# Designing a minibinder for peptide deformylase

The target is peptide deformylase from the Microgenomates group: MTRIIEEMKKTLIDTTDPKGVGLAAPQVGKPLRIFIAKPTDNSKIMVFINPEIIERSSDLDYVRRPKKSNKASKKLEGCLSLPTIWGPVLRVQSLTLSFLDEKGIKHTKAFKNFMATIIQHEIDHLDGVLFSKRVLEQKGILYKSHKNTKGEDEFEKIEV

The starting binder: MTALELLELQIRWILAKFPHEVKNASPEEVDEQVEFYSKYYKISEEDARRIILEERIRNGYQPP

Predicted starting complex, target first:
């Protein structure tokens, strides 16, 4: 399994626009309950094996990205395997996760904000659920992005 | 764009990561892929097969 995790790490690092912050093993064709996360450029890649959410907060909000600037996609989720597709998903803003790390050591840890959103997004992948399904279940709007002549992201509503 | 078309993007992205394995898959391996994607993403085997065959063509595979 070490080789699969290393391939997932390389796939995640190689993304650039948008830069990926998470990847689940099903996204690389492996039906394993493994995901990885890299929430910021300076973060080490975290490995989560057999993750289970054991507690959830009651507060729901859209993703809170750590960037300082206000961008149109600030509250929208995206996915490496659904390029140009974006949408808002309400998720709990803190959770406690049980998981094994890359060395097989069990952890129980609390995660908040952006990490909580990444974890819920990636666990959905482990269950065969795309964020786009969550958007539609919550009666939200899906968007498709493109670059304008100034290189800025523009978003168009997708009718589904 | 339909819900199926969104799922097709996901499956195509996965298959594109392994072009050698997709291009060189035996008929039996293709059948296994069809069954896997059909069950995992809850789509028909007909749709799964179409998506897989389209991606093989994109990778230059021309079955007889």
């Amino acid at each position: 399994m070490t080789r699969i995790i290393e391939e997932m790490k390389k796939t995640l690092i190689d993304t650039t626009d948008p830069k990926g912050v998470g990847l689940a093993a099903p996204q690389v064709g492996k039906p394993l309950r493994i995901f990885i996360a890299k929430p910021t450029d300076n973060s080490k890649i975290m490995v989560f094996i057999n993750p289970e959410i054991i507690e959830r907060s009651s507060d729901l909000d859209y993703v809170r990205r750590p960037k300082k600037s206000n961008k149109a996609s600030k509250k929208l989720e995206g996915c490496l395997s659904l390029p140009t597709i974006w949408g808002p998903v309400l998720r709990v803003q803190s959770l406690t996760l049980s998981f094994l790390d890359e060395k097989g050591i069990k952890h129980t840890k609390a995660f908040k904000n952006f990490m909580a959103t990444i974890i819920q997004h990636e666990i959905d992948h482990l269950d065969g659920v795309l964020f786009s399904k969550r958007v539609l279940e919550q009666k939200g709007i899906l968007y498709k992005s493109h670059k304008n002549t100034k290189g800025e992201d523009e978003f168009e509503k997708i009718e589904v | 764009m339909t819900a199926l078309e969104l799922l097709e993007l996901q499956i195509r992205w996965i298959l594109a990561k392994f072009p050698h394995e997709v291009k060189n898959a035996s008929p039996e391996e293709v059948d296994e892929q069809v069954e896997f994607y059909s069950k995992y993403y809850k789509i028909s085997e007909e749709d799964a097969r179409r998506i897989i065959l389209e991606e093989r063509i994109r990778n230059g595979y021309q079955p007889p």

All structures and effects of sequence changes are inferred from computer predictions, not measured.

## Mutant 1

Problem: Compared with the starting design, does I14N improve predicted binding?

Solution: No, predicted binding is on a par. The binder cannot be placed reliably on the target with either Ile14 or Asn14, so there are no contacts to compare. The starting sequence remains the working design.

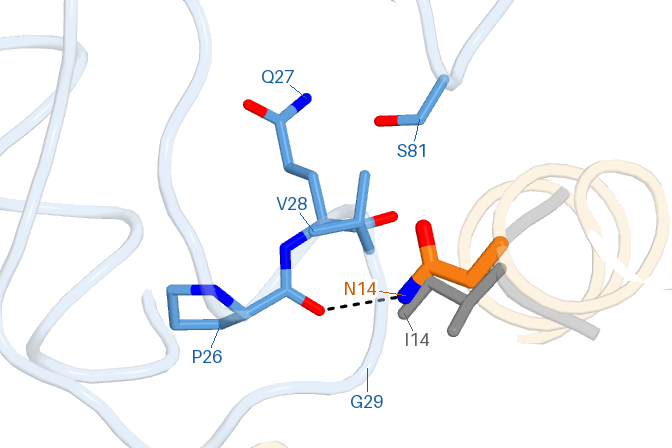
I14N, with the old side chain in gray, the new in orange, and target residues including Gln27 and Val28 in blue. Only one of the repeated predictions is pictured each time, with dashes for its possible hydrogen bonds; the text counts only contacts that most of the models share.

## Mutant 2

Problem: Is predicted binding increased, decreased or unchanged by I14T?

Solution: Greatly increased. The binder now takes up a definite position, with Thr14, in its first helix, hydrogen-bonding to the backbone of target Gln27 and resting against Gln27 and Val28. Threonine's short branch carries both a hydroxyl and a methyl, which probably lets it bond and pack at once. I14T joins the working design.

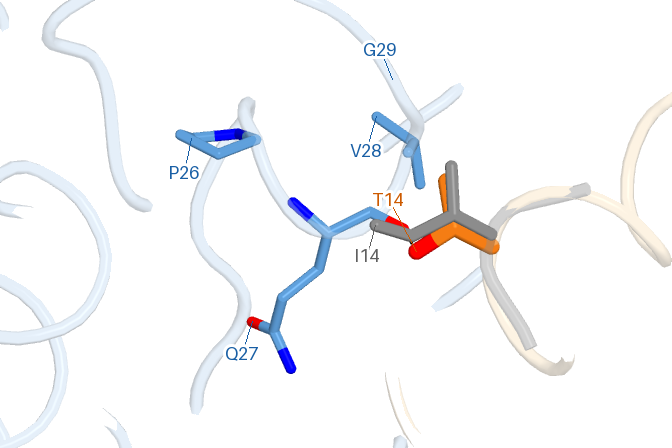
I14T beside target Pro26, Gln27, Val28 and Gly29.

## Mutant 3

Problem: Is M1A a predicted improvement over the working design?

Solution: No, it's on par. The binder's first residue keeps its backbone hydrogen bond with target Glu159 but stops touching Ile158, while binder Leu9 loses target Ile85. Neither nonpolar contact seems essential. Met1 stays.

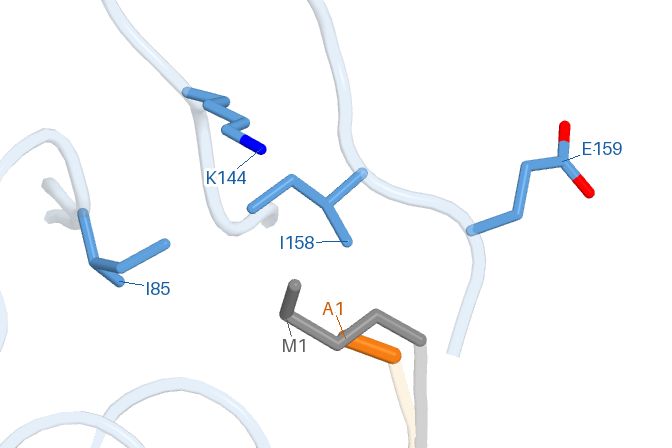
M1A with target Ile85, Ile158 and Glu159.

## Mutant 4

Problem: Does T14V improve modelled binding over the working design?

Solution: No, modelled binding declines sharply, and the binder has no reliable placement. Valine is shaped like threonine but lacks the hydroxyl to bond with the backbone of target Gln27, suggesting that shape alone is insufficient. Thr14 stays.

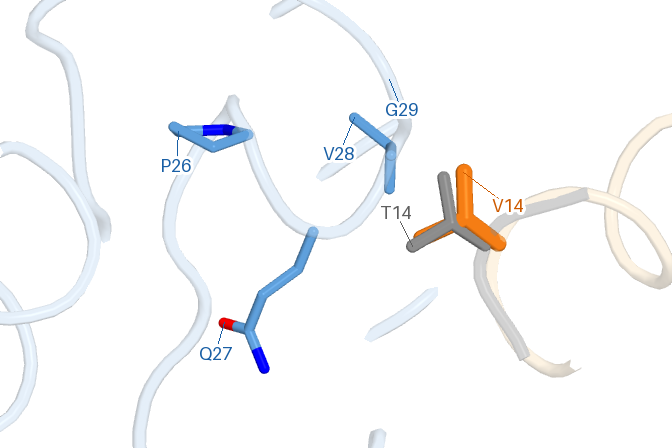
T14V near target Gln27 and Val28.

## Mutant 5

Problem: Does Y41K leave expected binding increased, decreased or unchanged?

Solution: Greatly decreased. Tyr41, in the binder's third helix, lies against target Gly128, whereas lysine yields no convincing complex. Glycine leaves its backbone exposed, and a flat ring may cover that surface better than a flexible, charged chain. Tyr41 is retained.

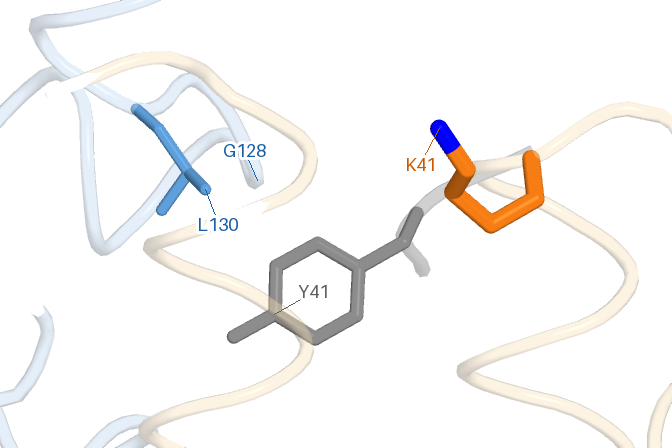
Y41K, overlaid on the earlier design's pose, with target Gly128 and Leu130.

## Mutant 6

Problem: Is W13H an improvement in predicted binding?

Solution: No, it's a large step backward. Trp13, in the binder's first helix, touches target Leu23, Gln27, Leu80 and Ser81 and hydrogen-bonds to the Leu80 backbone. Histidine leaves the placement uncertain. It also offers a ring NH, but probably lacks the reach and surface to do both jobs. Trp13 stays.

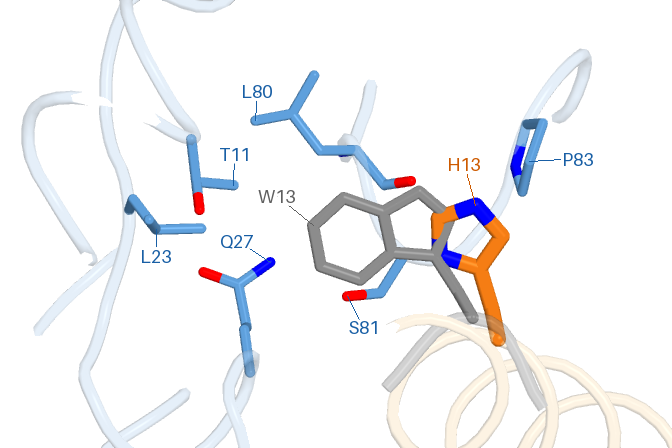
W13H among target Leu23, Gln27, Leu80 and Ser81.

## Mutant 7

Problem: Is the Q10I version expected to bind better than the working design?

Solution: No, expected binding falls steeply. From the binder's first helix, Gln10 hydrogen-bonds to target Ser81 and leans on Leu130. Isoleucine's side chain cannot make that bond, which may be why no dependable arrangement emerges. Gln10 is kept.

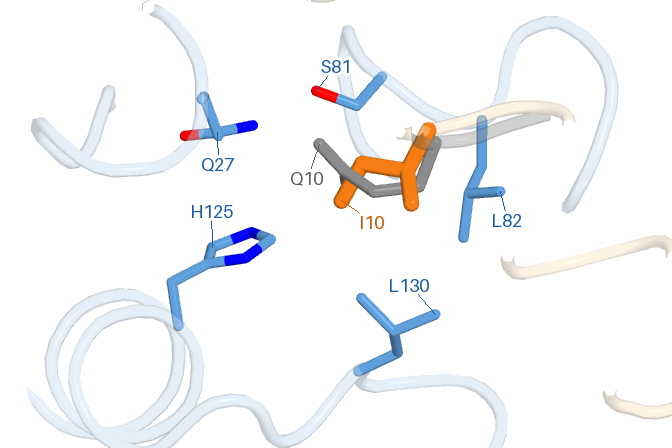
Q10I near target Ser81 and Leu130.

## Mutant 8

Problem: Is computed binding increased, decreased or unchanged with L9F?

Solution: Decreased. Leu9, in the binder's first helix, meets target Leu82 and Ile85, while phenylalanine meets only Leu82. M1A loses the same Ile85 contact at no evident cost, so that loss does not explain the decline. The rigid ring may simply fit less well. Leu9 remains.

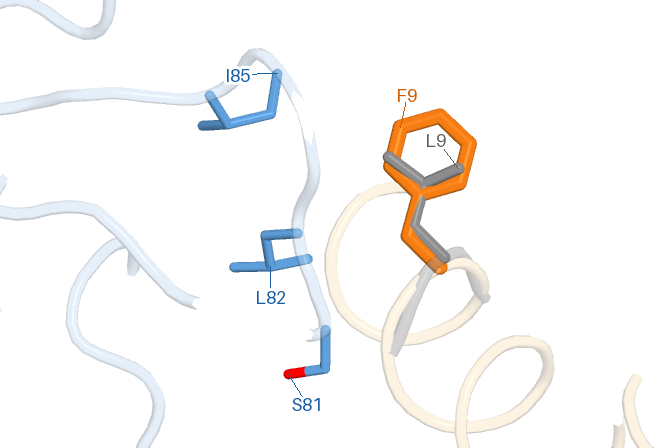
L9F beside target Leu82 and Ile85.

## Mutant 9

Problem: Is W13L predicted to improve on the working design?

Solution: No, it's a major setback, with no trustworthy placement. Leucine is hydrophobic, but it is smaller than binder Trp13 and has no side-chain donor for the backbone of target Leu80. Hydrophobicity alone appears inadequate, and the replacement is dropped.

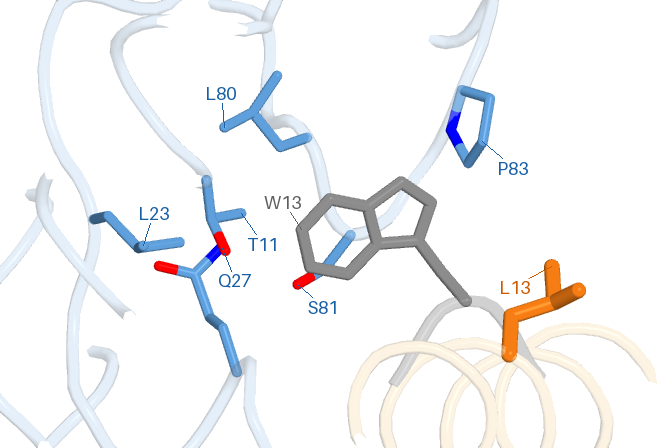
W13L with target Leu23, Gln27 and Leu80.

## Mutant 10

Problem: Compared with the working design, does L6M improve modelled binding?

Solution: No, modelled binding is about level. This residue in the binder's first helix trades target Ile85 for Ser132. Binder Met1 and Leu9 also lose touch with target Ile158 and Ile85, respectively. The region seems to tolerate repacking, and Leu6 stays.

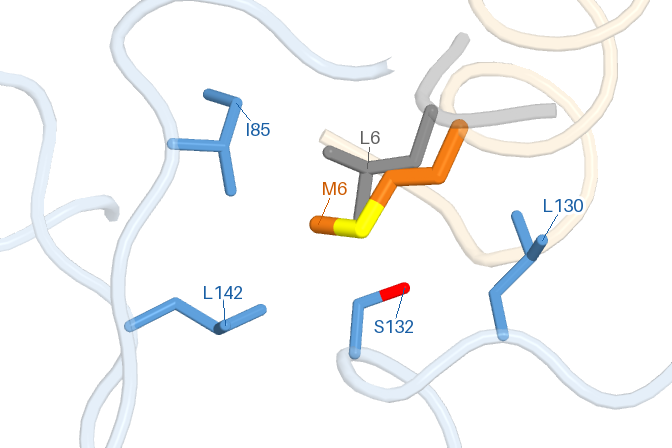
L6M near target Ile85 and Ser132.

## Mutant 11

Problem: With W13M, is predicted binding increased, decreased or unchanged?

Solution: Greatly decreased, and the binder finds no clear position. Methionine is long and adaptable, but presumably cannot replace a broad ring against target Leu23 and Gln27, or the hydrogen bond to Leu80. The working design keeps Trp13.

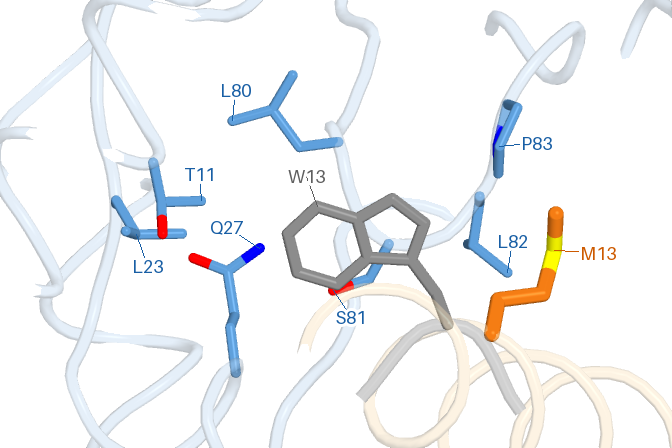
W13M among target Leu23, Gln27, Leu80 and Ser81.

## Mutant 12

Problem: Is M1F an improvement in expected binding?

Solution: No, it's on par. Binder Phe1 keeps the contact with target Ile158 and adds Ile85, but the backbone bond to Glu159 disappears, as does binder Leu9's contact with target Ile85. Together with M1A, this suggests that the first side chain matters little. Met1 remains.

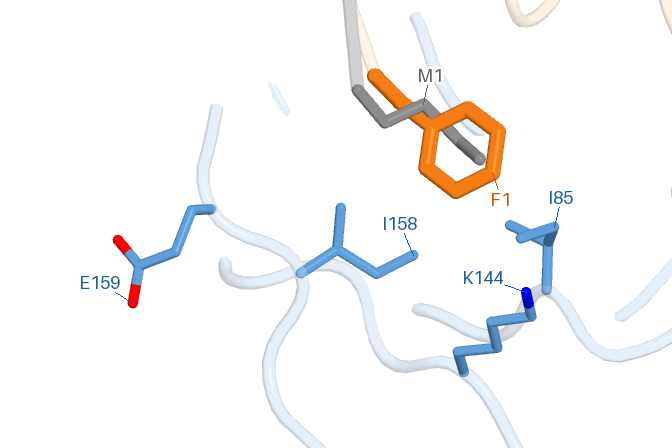
M1F beside target Ile85, Ile158 and Glu159.

## Mutant 13

Problem: Does Q10R improve computed binding over the working design?

Solution: No, computed binding drops heavily, leaving the complex poorly defined. Arginine can donate hydrogen bonds, but its length or charge may not suit the site that binder Gln10 occupies by target Ser81 and Leu130. Gln10 stays.

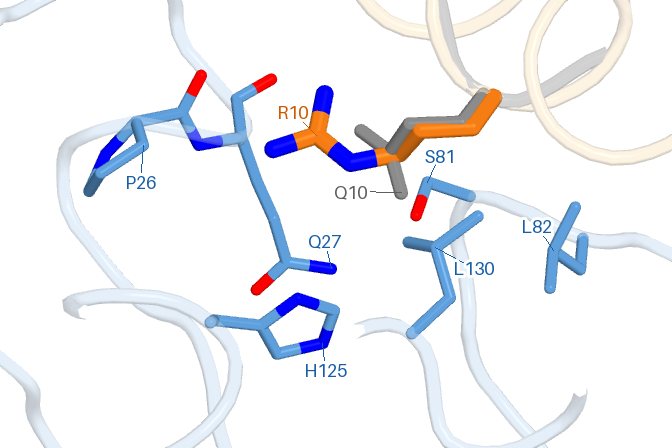
Q10R with target Ser81, His125 and Leu130.

## Mutant 14

Problem: Is modelled binding increased, decreased or unchanged by T14L?

Solution: Greatly decreased, with no reliable placement. Like isoleucine and valine, leucine has no hydroxyl for the backbone of target Gln27. Since polar asparagine does not help either, the site probably needs a donor at just the reach of binder Thr14, which is retained.

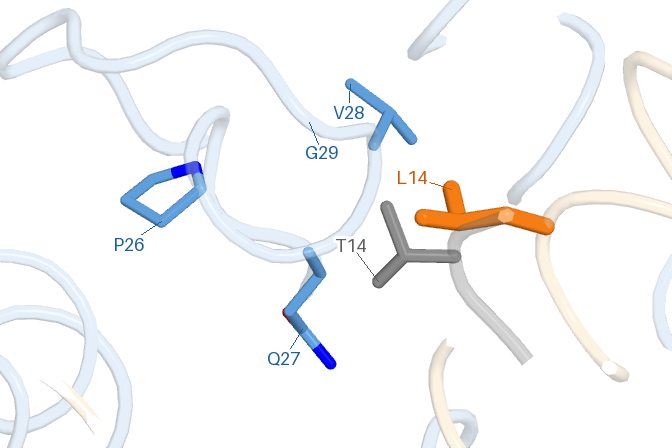
T14L beside target Gln27 and Val28.

## Mutant 15

Problem: Is F18R a predicted improvement over the working design?

Solution: Yes, an improvement. Phe18, in a binder loop, rests on target Val28. Arginine instead hydrogen-bonds to that residue's backbone and forms a salt bridge with target Glu7. These gains apparently outweigh the nearby positive charge of target Lys30 and the lost contact between binder Leu9 and target Ile85. F18R is carried forward.

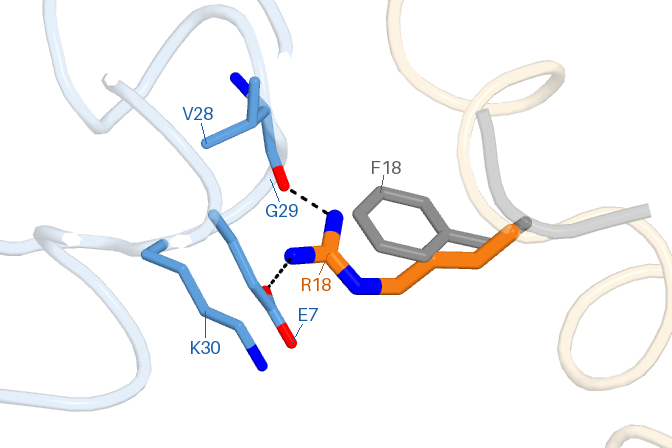
F18R with target Glu7, Val28 and Lys30.

## Mutant 16

Problem: With Arg18 now in the working design, does T14L improve predicted binding?

Solution: No, predicted binding again declines sharply, and the placement becomes uncertain. Binder Arg18 seemingly cannot make up for losing Thr14's hydrogen bond and fit against target Gln27 and Val28. Thr14 stays.

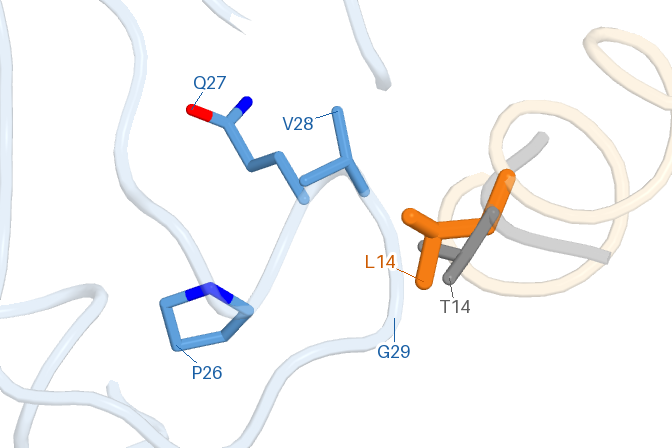
T14L near target Pro26, Gln27, Val28 and Gly29.

## Mutant 17

Problem: Does Y40Q leave expected binding increased, decreased or unchanged?

Solution: Greatly increased. Tyr40, in the binder's third helix, touches target Pro26, Leu126 and Gly128 and hydrogen-bonds to the His125 backbone. Glutamine exchanges the Leu126 packing for a hydrogen bond to that residue's backbone and keeps the rest. Binder Phe36 also gains contacts with target Pro26 and Lys30. The slimmer amide may both satisfy exposed backbone and let the helix settle closer. Y40Q is kept.

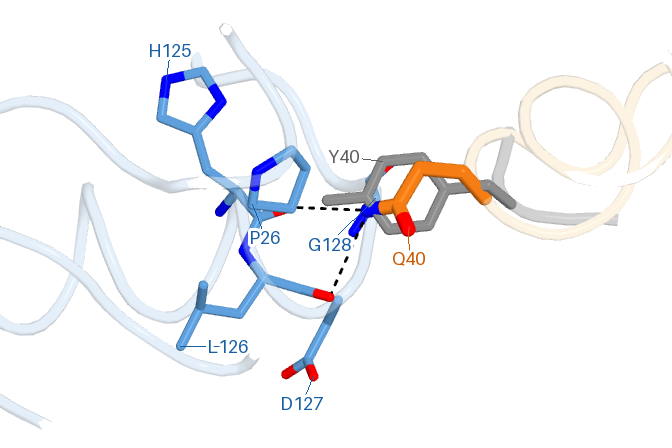
Y40Q among target Pro26, His125, Leu126 and Gly128.

## What the predictions favor

The best design overall, predicted to bind far better than the start, is I14T/F18R/Y40Q: MTALELLELQIRWTLAKRPHEVKNASPEEVDEQVEFYSKQYKISEEDARRIILEERIRNGYQPP

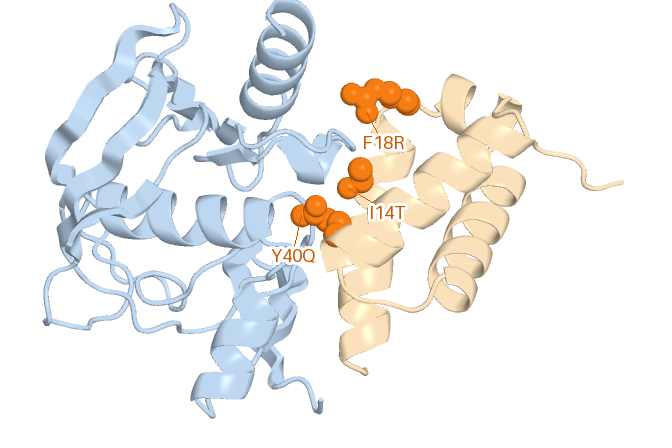
The final complex, with the target in pale blue, the binder in pale orange and side chains that differ from the start as orange spheres.

The predictions favor hydrogen bonds to the target's backbone, surrounded by close packing. On the binder's first helix, that means a compact hydroxyl-bearing threonine at 14 for target Gln27 and tryptophan's broad ring and NH at 13 for target Leu80, supported by a neutral glutamine at 10 for target Ser81.

In the binder's loop, arginine at 18 is favored for reaching target Glu7 and the Val28 backbone. On the third helix, the preference is for glutamine at 40, bonding to the backbone of target His125 and Leu126, and tyrosine at 41 over target Gly128.

The replacements tried at binder positions 1 and 6 make little predicted difference. The predictions argue against nonpolar residues or asparagine at 14, smaller side chains at 13, isoleucine or arginine at 10, lysine at 41 and, less strongly, phenylalanine at 9.